# Exploring a minibinder for a DUF4304 protein

The target is a DUF4304 domain-containing protein from Flavobacteriales.

Target sequence: MSKFFKTNRKRKVKGILSTEQLKRIKKVFPEIKVLKSGWDNFEIIVQIQPTAISELYDVKVVYMENKWVKIFVVNKTLEIAKSRTKLPHVYDCQKQQLCLYSPSKKEWNAHNYIIDTIIPWISEWLYYYELWLPEGKWFGGGHNEYPNENKTNILINEEYKI

Starting binder: NIASVMELFDEALLSYKGKDKEELRKALREILRSGGDEEIYKNLLSKMDDPEARELLEKAYKALKKYVKAKAQ

The two are predicted to dock like this:
């Protein structure tokens, strides 16, 4: 009897495939807006409301397999606390690119599902952002209250040094 | 802490059985963001005819003012 070998020489995959990441996100958020999707990347808008009294935020998630994940709050200019001049915990204040975790502590990689990590962390960031507005004091995690000391969300962000 | 204050505001909103829940949400956000603006609070309280939500709102507002006062020191 001849048996099929299921052993294939698969290309190296350093983490969860982009298509699997997106599939899992769509299961939770069937109403997301997919701006772009390819075999190794996607760009989506997910709507997030951290708590019942929170605003509803449009959040763009830009994912490139084995390279990076970037998070932007879009369609709304985030208010800045009266006592401050810029947003807290962002990589880029003008683009409103969020800093969700410390890259130096390797708190995320592509073996994690975006839906189980990044998405909840976006919600948490927005929650603390709303708490920050009245006094300009950040109550969330992290040791850096200003974005210029922290880096982009680490996955493999050096691949996009232009 | 401020997170427990936020939870009290959530509870007040979620318990509200009246009309105009979206308007209530906006007013609650404004109270939070202002650090407890009394005029906004009193106006909202005067319109609230849901006794349970009113009680929860009063509890949430007191917690917010206590927090703000503690931070001012």
């Amino acid at each position: 009897m001849s048996k099929f070998f299921k052993t294939n020489r698969k290309r190296k995959v350093k983490g969860i495939l982009s298509t699997e990441q997106l599939k899992r996100i769509k299961k939770v958020f069937p109403e997301i807006k997919v701006l772009k999707s390819g075999w190794d990347n996607f760009e989506i808008i997910v709507q997030i409301q951290p708590t019942a009294i929170s605003e509803l935020y449009d959040v763009k998630v830009v994912y490139m397999e084995n390279k990076w994940v970037k998070i932007f709050v879009v369609n709304k200019t985030l208010e800045i606390a009266k006592s401050r001049t810029k947003l807290p915990h962002v990589y880029d204040c003008q683009k409103q690119q969020l800093c969700l975790y410390s890259p130096s502590k390797k708190e995320w990689n592509a073996h994690n599902y975006i839906i189980d990590t990044i998405i909840p962390w976006i919600s948490e960031w927005l929650y603390y952002y709303e708490l920050w507005l009245p006094e300009g004091k950040w109550f969330g995690g992290g040791h850096n209250e200003y974005p210029n000391e922290n880096k982009t969300n680490i996955l493999i962000n050096e691949e996009y040094k232009i | 802490n401020i997170a427990s204050v936020m939870e009290l505001f959530d509870e007040a909103l979620l318990s509200y059985k009246g009309k105009d829940k979206e308007e209530l949400r906006k007013a609650l956000r404004e109270i939070l963001r202002s650090g407890g603006d009394e005029e906004i609070y009193k106006n909202l309280l005067s319109k609230m005819d849901d006794p349970e939500a009113r009680e929860l709102l009063e509890k949430a507002y007191k917690a917010l003012k206590k927090y703000v006062k503690a931070k001012a020191q």

Every structure and every verdict on binding here comes from computation, with nothing measured.

## 1. L14→W

Q: What does L14→W do in the binder's first helix?

A: It is expected to reduce affinity. Tryptophan is much bulkier than leucine, but neither version has a reliably modelled position on the target, so contacts cannot explain the result. The starting design remains the baseline.

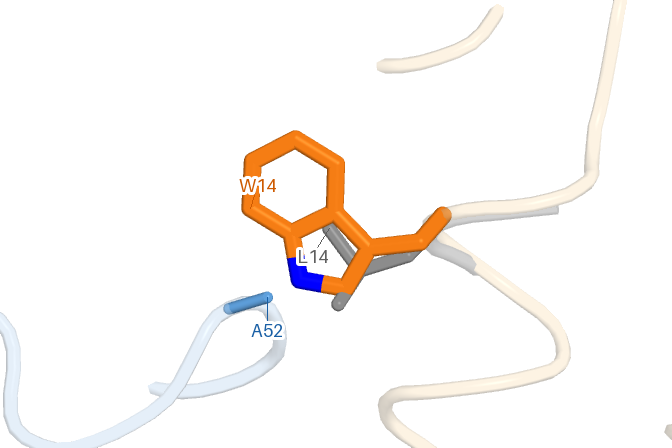
L14→W with target A52, showing the old side chain in gray, the new one in orange and target residues in blue. Here and below, any dashes link polar atoms that lie close in one sampled model; the text goes by what most predictions agree on, which may be fewer bonds.

## 2. D10→E

Q: What happens with D10→E, a turn earlier in helix 1?

A: Predicted affinity hardly moves, and the mutation is dropped. Glutamate keeps the negative charge and reaches a little farther, but the binder's placement stays uncertain.

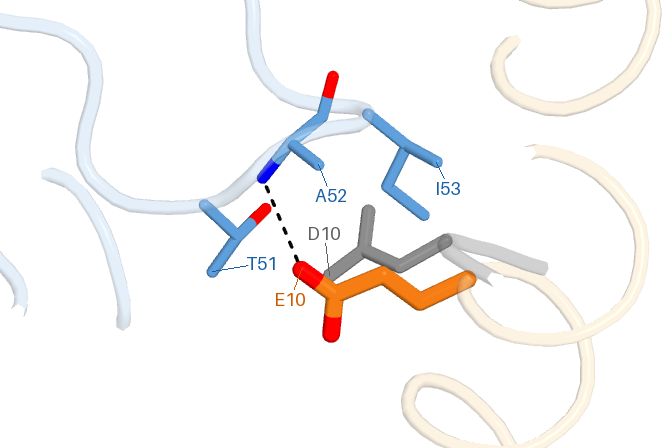
D10→E with target T51, A52 and I53.

## 3. I2→L

Q: How does I2→L fare at the start of helix 1?

A: It brings a predicted gain and becomes the baseline. The binder now has a credible pose, with its L2 against target L131. Leucine branches farther from the backbone than isoleucine, which may suit both the helix and this hydrophobic neighbor, though there is no trustworthy earlier pose to compare.

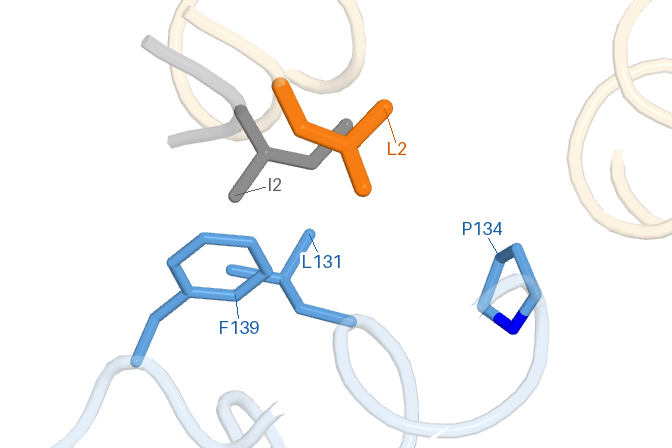
I2→L with target L131, P134 and F139.

## 4. M6→Y

Q: What comes of M6→Y in helix 1?

A: The predicted gain is large, and Y6 is carried forward. Methionine lies against target I53, Y127 and L131. Tyrosine keeps those contacts and also reaches target T51 and E130, hydrogen bonding to both. A ring tipped with a hydroxyl seems well matched to this hydrophobic patch with a polar edge.

Nearby, binder L2 picks up target P134, E135 and F139. Binder D10 gives up its hydrogen bond to target T51, and both D10 and binder R25 lose contacts with target A52.

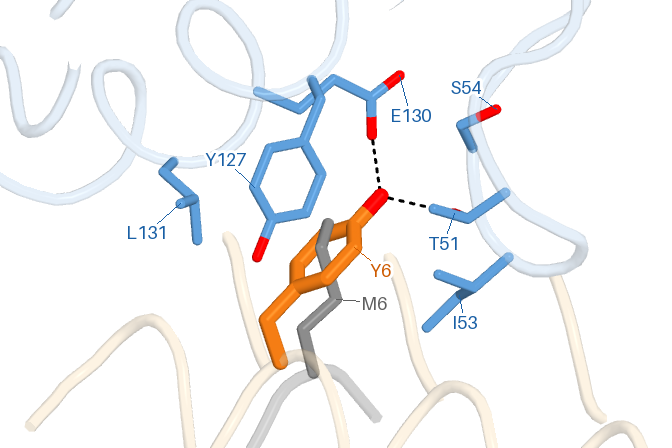
M6→Y with target T51, I53, Y127, E130 and L131.

## 5. R25→Y

Q: What is the effect of R25→Y in helix 2?

A: Affinity is expected to stay about level, so R25 remains. Both side chains touch target I53 and hydrogen bond to the backbone of S54, suggesting that the charge is dispensable. Tyrosine also leans on S54, while target T51 trades its hydrogen bond with binder Y6 for one with D10.

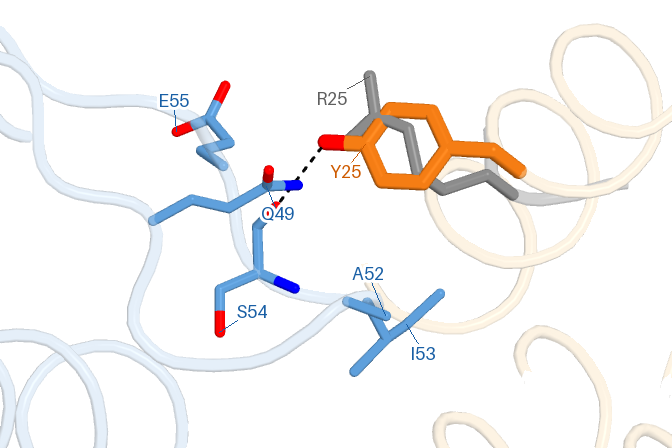
R25→Y with target A52, I53, S54 and E55.

## 6. A3→P

Q: How does the design respond to A3→P, near the binder's N-terminus?

A: This mutation is predicted to stabilize the complex and joins the baseline. Alanine only grazes target Y127 and L131, whereas proline nestles against L131 and F139. Proline is often tolerated in a helix's first turn, and its extra nonpolar surface probably helps, even as binder F9 and L28 lose touch with target I53.

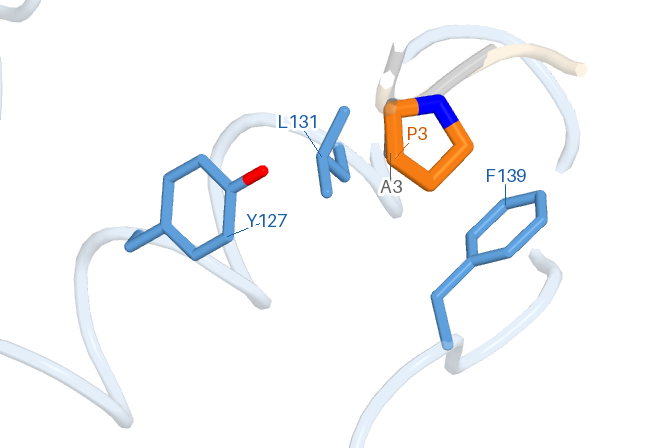
A3→P with target Y127, L131 and F139.

## 7. L32→F

Q: What does L32→F do in helix 2?

A: It is expected to enhance affinity, making this variant the baseline. Leucine just brushes target I53 and P134, while phenylalanine rests against L131 and P134. The longer, flat side chain appears to fill space that leucine leaves open.

Binder L28 also regains target I53. Binder R25 and R29 rearrange their backbone hydrogen bonds along the target's A52–S54 loop, and R29 loses its salt bridge to target E55.

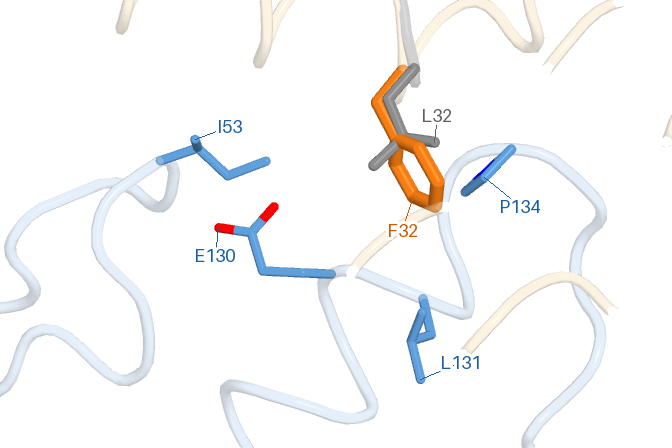
L32→F with target I53, E130, L131 and P134.

## 8. L13→A

Q: What follows from L13→A in helix 1?

A: There is no clear predicted change, and L13 stays. Leucine covers target A52 and I53, which alanine scarcely reaches. Binder D10 loses contacts with them too, but binder R25 and R29 make new ones, perhaps compensating.

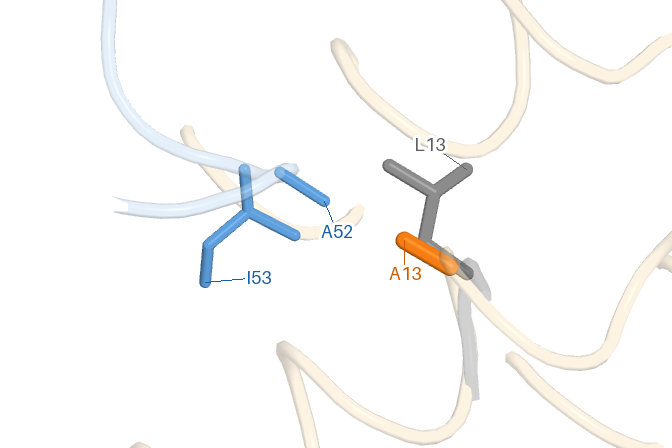
L13→A with target A52 and I53.

## 9. F32→I

Q: How does F32→I play out in helix 2?

A: The result is a large predicted loss, so F32 is retained. Isoleucine lets go of target L131 and only skims P134. Binder R33 also loses its salt bridge to target E79, and R29 no longer rests on target S54. Being hydrophobic is apparently not enough here: the position seems to need the ring's reach and shape.

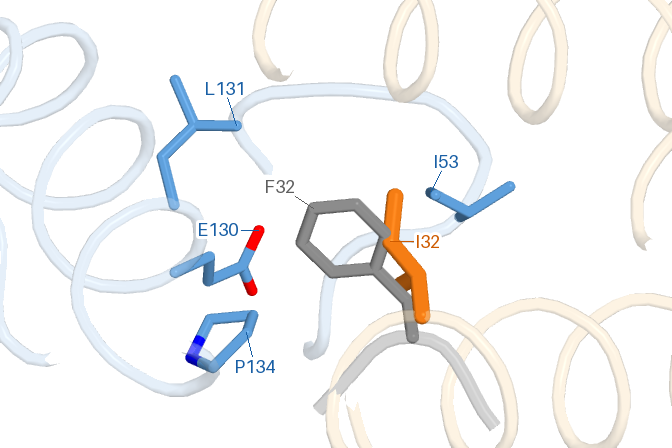
F32→I with target I53, E130, L131 and P134.

## 10. L28→Q

Q: What happens with L28→Q, a turn earlier in helix 2?

A: It is predicted to destabilize the complex sharply and is discarded. Leucine sits against target I53, but glutamine hardly meets it. Binder R29 loses its backbone hydrogen bonds to target I53 and S54, although R25 takes them over and adds a salt bridge to target E55. A polar amide is probably a poor replacement for nonpolar cover beside I53.

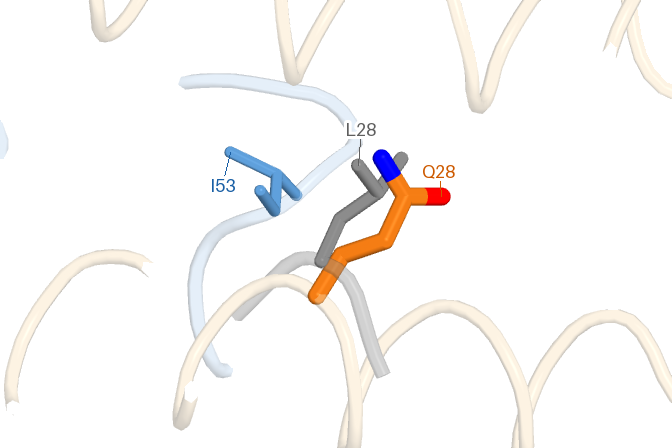
L28→Q with target I53.

## 11. Y67→D

Q: What is the effect of Y67→D in helix 4?

A: The prediction is essentially unchanged, and Y67 is kept. Tyrosine touches target E135 and hydrogen bonds to it, while aspartate puts a like charge beside it. The contacts would suggest a penalty, so this pairing may simply contribute little.

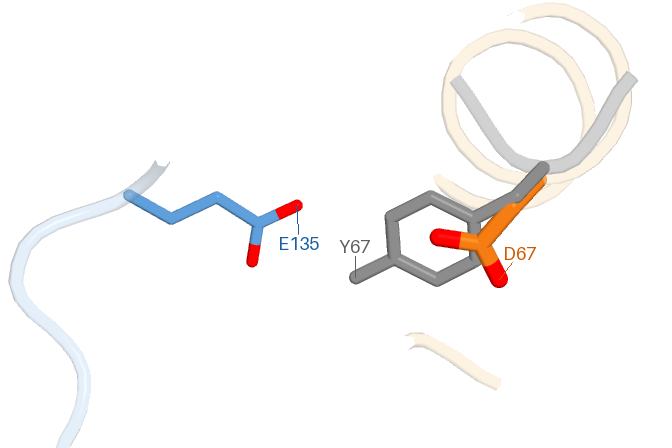
Y67→D with target E135.

## 12. F32→Y

Q: How does F32→Y fare in helix 2?

A: Affinity is expected to fall, leaving F32 in the baseline. Both rings lie against target L131 and P134, so the contacts do not explain the difference. The added hydroxyl gains no hydrogen bond to the target and may be awkward to bury.

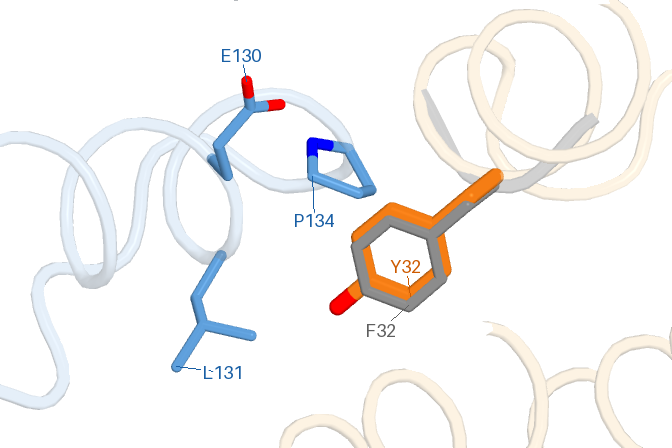
F32→Y with target E130, L131 and P134.

## 13. P3→V

Q: What comes of P3→V at the start of helix 1?

A: The complex is predicted to be about as stable as before, so P3 stays. Valine meets the same target residues, L131 and F139, while binder R25 takes over backbone hydrogen bonds from R29. Proline's earlier advantage over alanine may therefore owe more to nonpolar bulk than to rigidity.

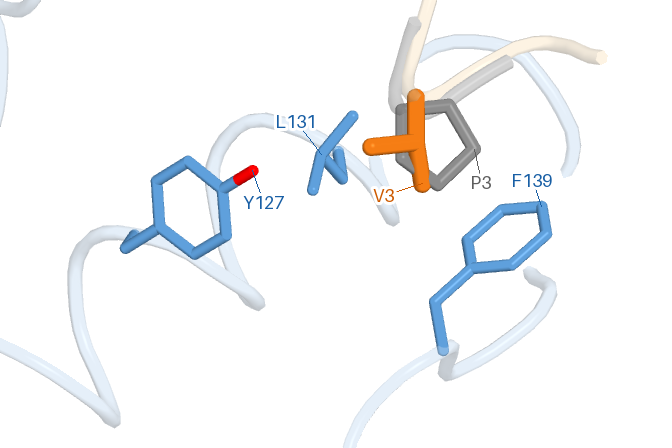
P3→V with target Y127, L131 and F139.

## 14. K71→L

Q: What does K71→L do in helix 4?

A: It yields neither a predicted gain nor a loss and is not adopted. Lysine lies alongside target E135 and forms a salt bridge with it, whereas leucine makes only glancing contact. Binder R25 again replaces R29 on the target's I53–S54 backbone. As with Y67, this link to E135 seems dispensable.

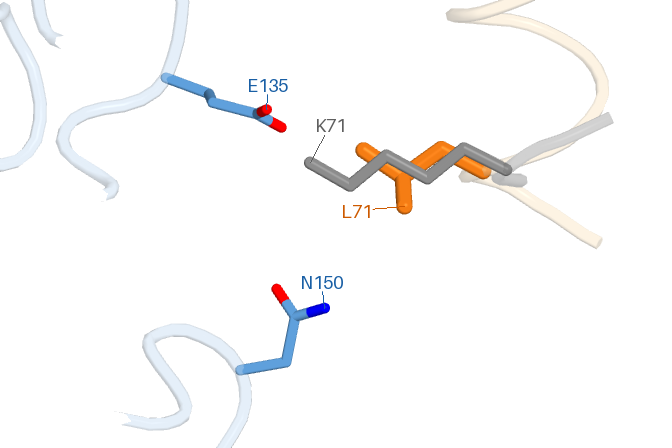
K71→L with target E135 and N150.

## 15. E7→K

Q: How does the design respond to E7→K in helix 1?

A: Expected affinity holds steady, and the baseline keeps E7. Neither side chain makes lasting contact with the target, which probably explains why reversing the charge matters so little.

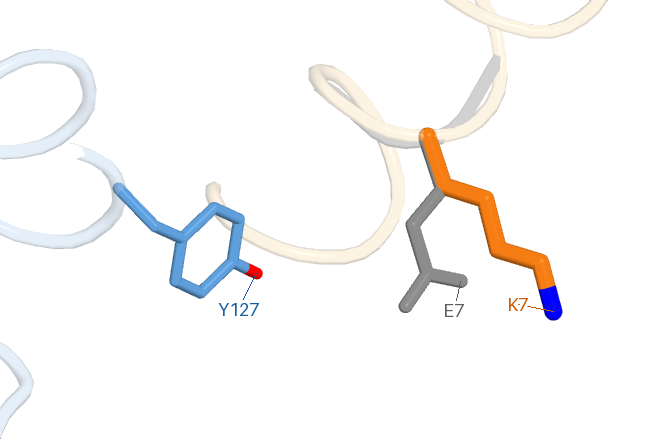
E7→K with target Y127.

## 16. L2→R

Q: What follows from L2→R at the start of helix 1?

A: This is expected to reduce affinity substantially, so L2 remains. Leucine lies against target E135 and F139. Arginine keeps F139, touches P134 and forms a salt bridge with E135, while binder Y67 loses its packing against E135. Those contacts alone do not explain the drop. One possibility is that a long, charged side chain fits the nonpolar surface of P134 and F139 badly.

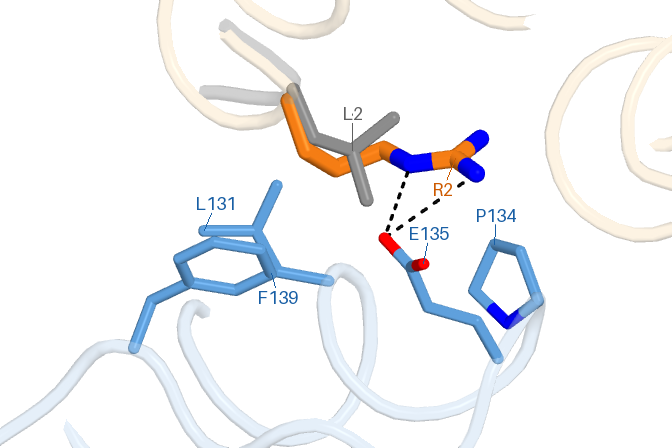
L2→R with target L131, P134, E135 and F139.

## 17. P3→L

Q: What happens with P3→L, next door in helix 1?

A: Predicted affinity is much the same, and proline is kept. Leucine contacts target L131 and F139 just as proline and valine do. Once the side chain reaches this patch, extra size seems to add nothing.

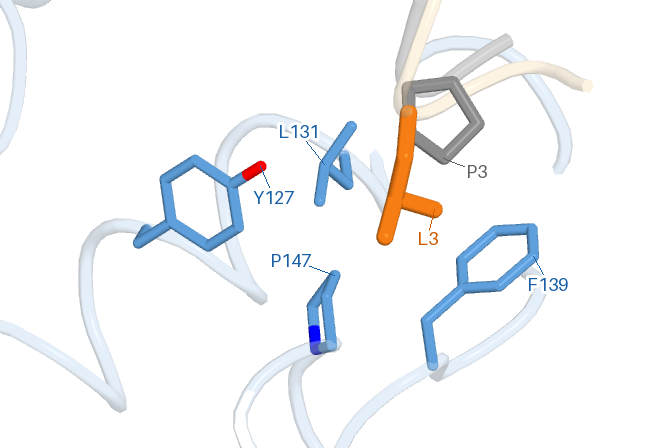
P3→L with target Y127, L131, F139 and P147.

## 18. L13→F

Q: How does L13→F play out in helix 1?

A: No real change in affinity is predicted, and the baseline stands. Phenylalanine touches target A52 and I53, as leucine does. With alanine also tolerated, the position appears indifferent to size.

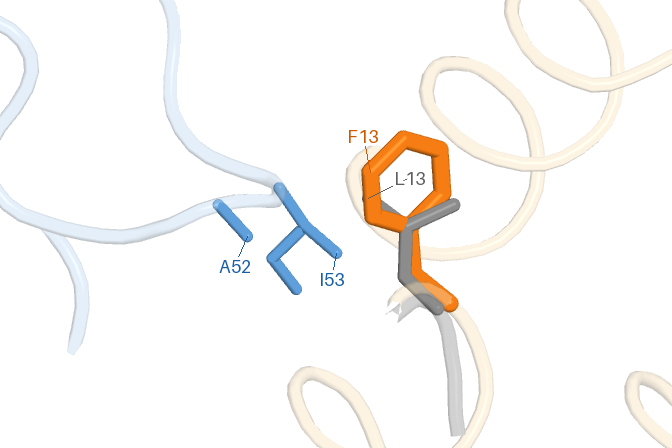
L13→F with target A52 and I53.

## The final design

The best design carries I2→L, A3→P, M6→Y and L32→F. It has a confidently modelled interface and a large predicted gain over the start.

Final binder: NLPSVYELFDEALLSYKGKDKEELRKALREIFRSGGDEEIYKNLLSKMDDPEARELLEKAYKALKKYVKAKAQ

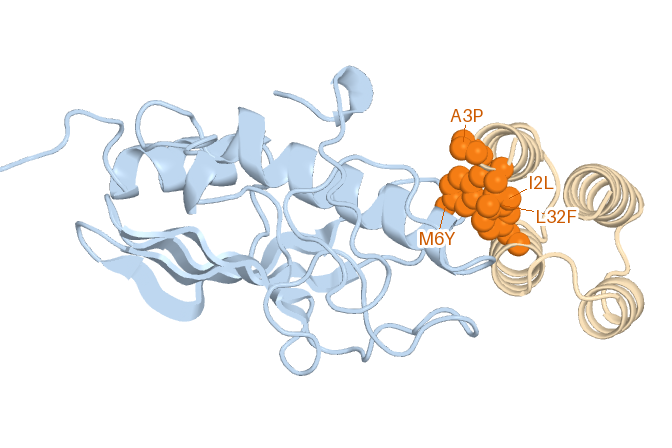
The final complex, with the target in pale blue, the binder in pale orange and side chains that differ from the start as orange spheres.

## What this target wants

The predictions favor covering the target's hydrophobic surface at I53, Y127, L131, P134 and F139 with binder helices 1 and 2. Binder positions 2, 6, 28 and 32 appear to carry the interface. Position 6 does best with tyrosine, which combines a packing ring with hydrogen bonding at target T51. Position 32 prefers phenylalanine against target L131 and P134, over leucine, isoleucine or tyrosine. Leucine is favored at 2, beside target F139, and at 28, beside target I53. Position 3 benefits from a nonpolar side chain larger than alanine, with proline, valine and leucine performing alike.

Binder R25, R29 and R33 supply polar contacts around the target's A52–E55 loop, though R29 and R33 are never mutated and their importance is untested. Positions 7, 13, 25, 67 and 71 tolerate the single mutations tried.

The predictions argue most strongly against arginine at 2, glutamine at 28 and isoleucine at 32. A new salt bridge appears in the first two of those variants and rescues neither, so the modelled interface favors well-fitted nonpolar packing ahead of extra charge pairs.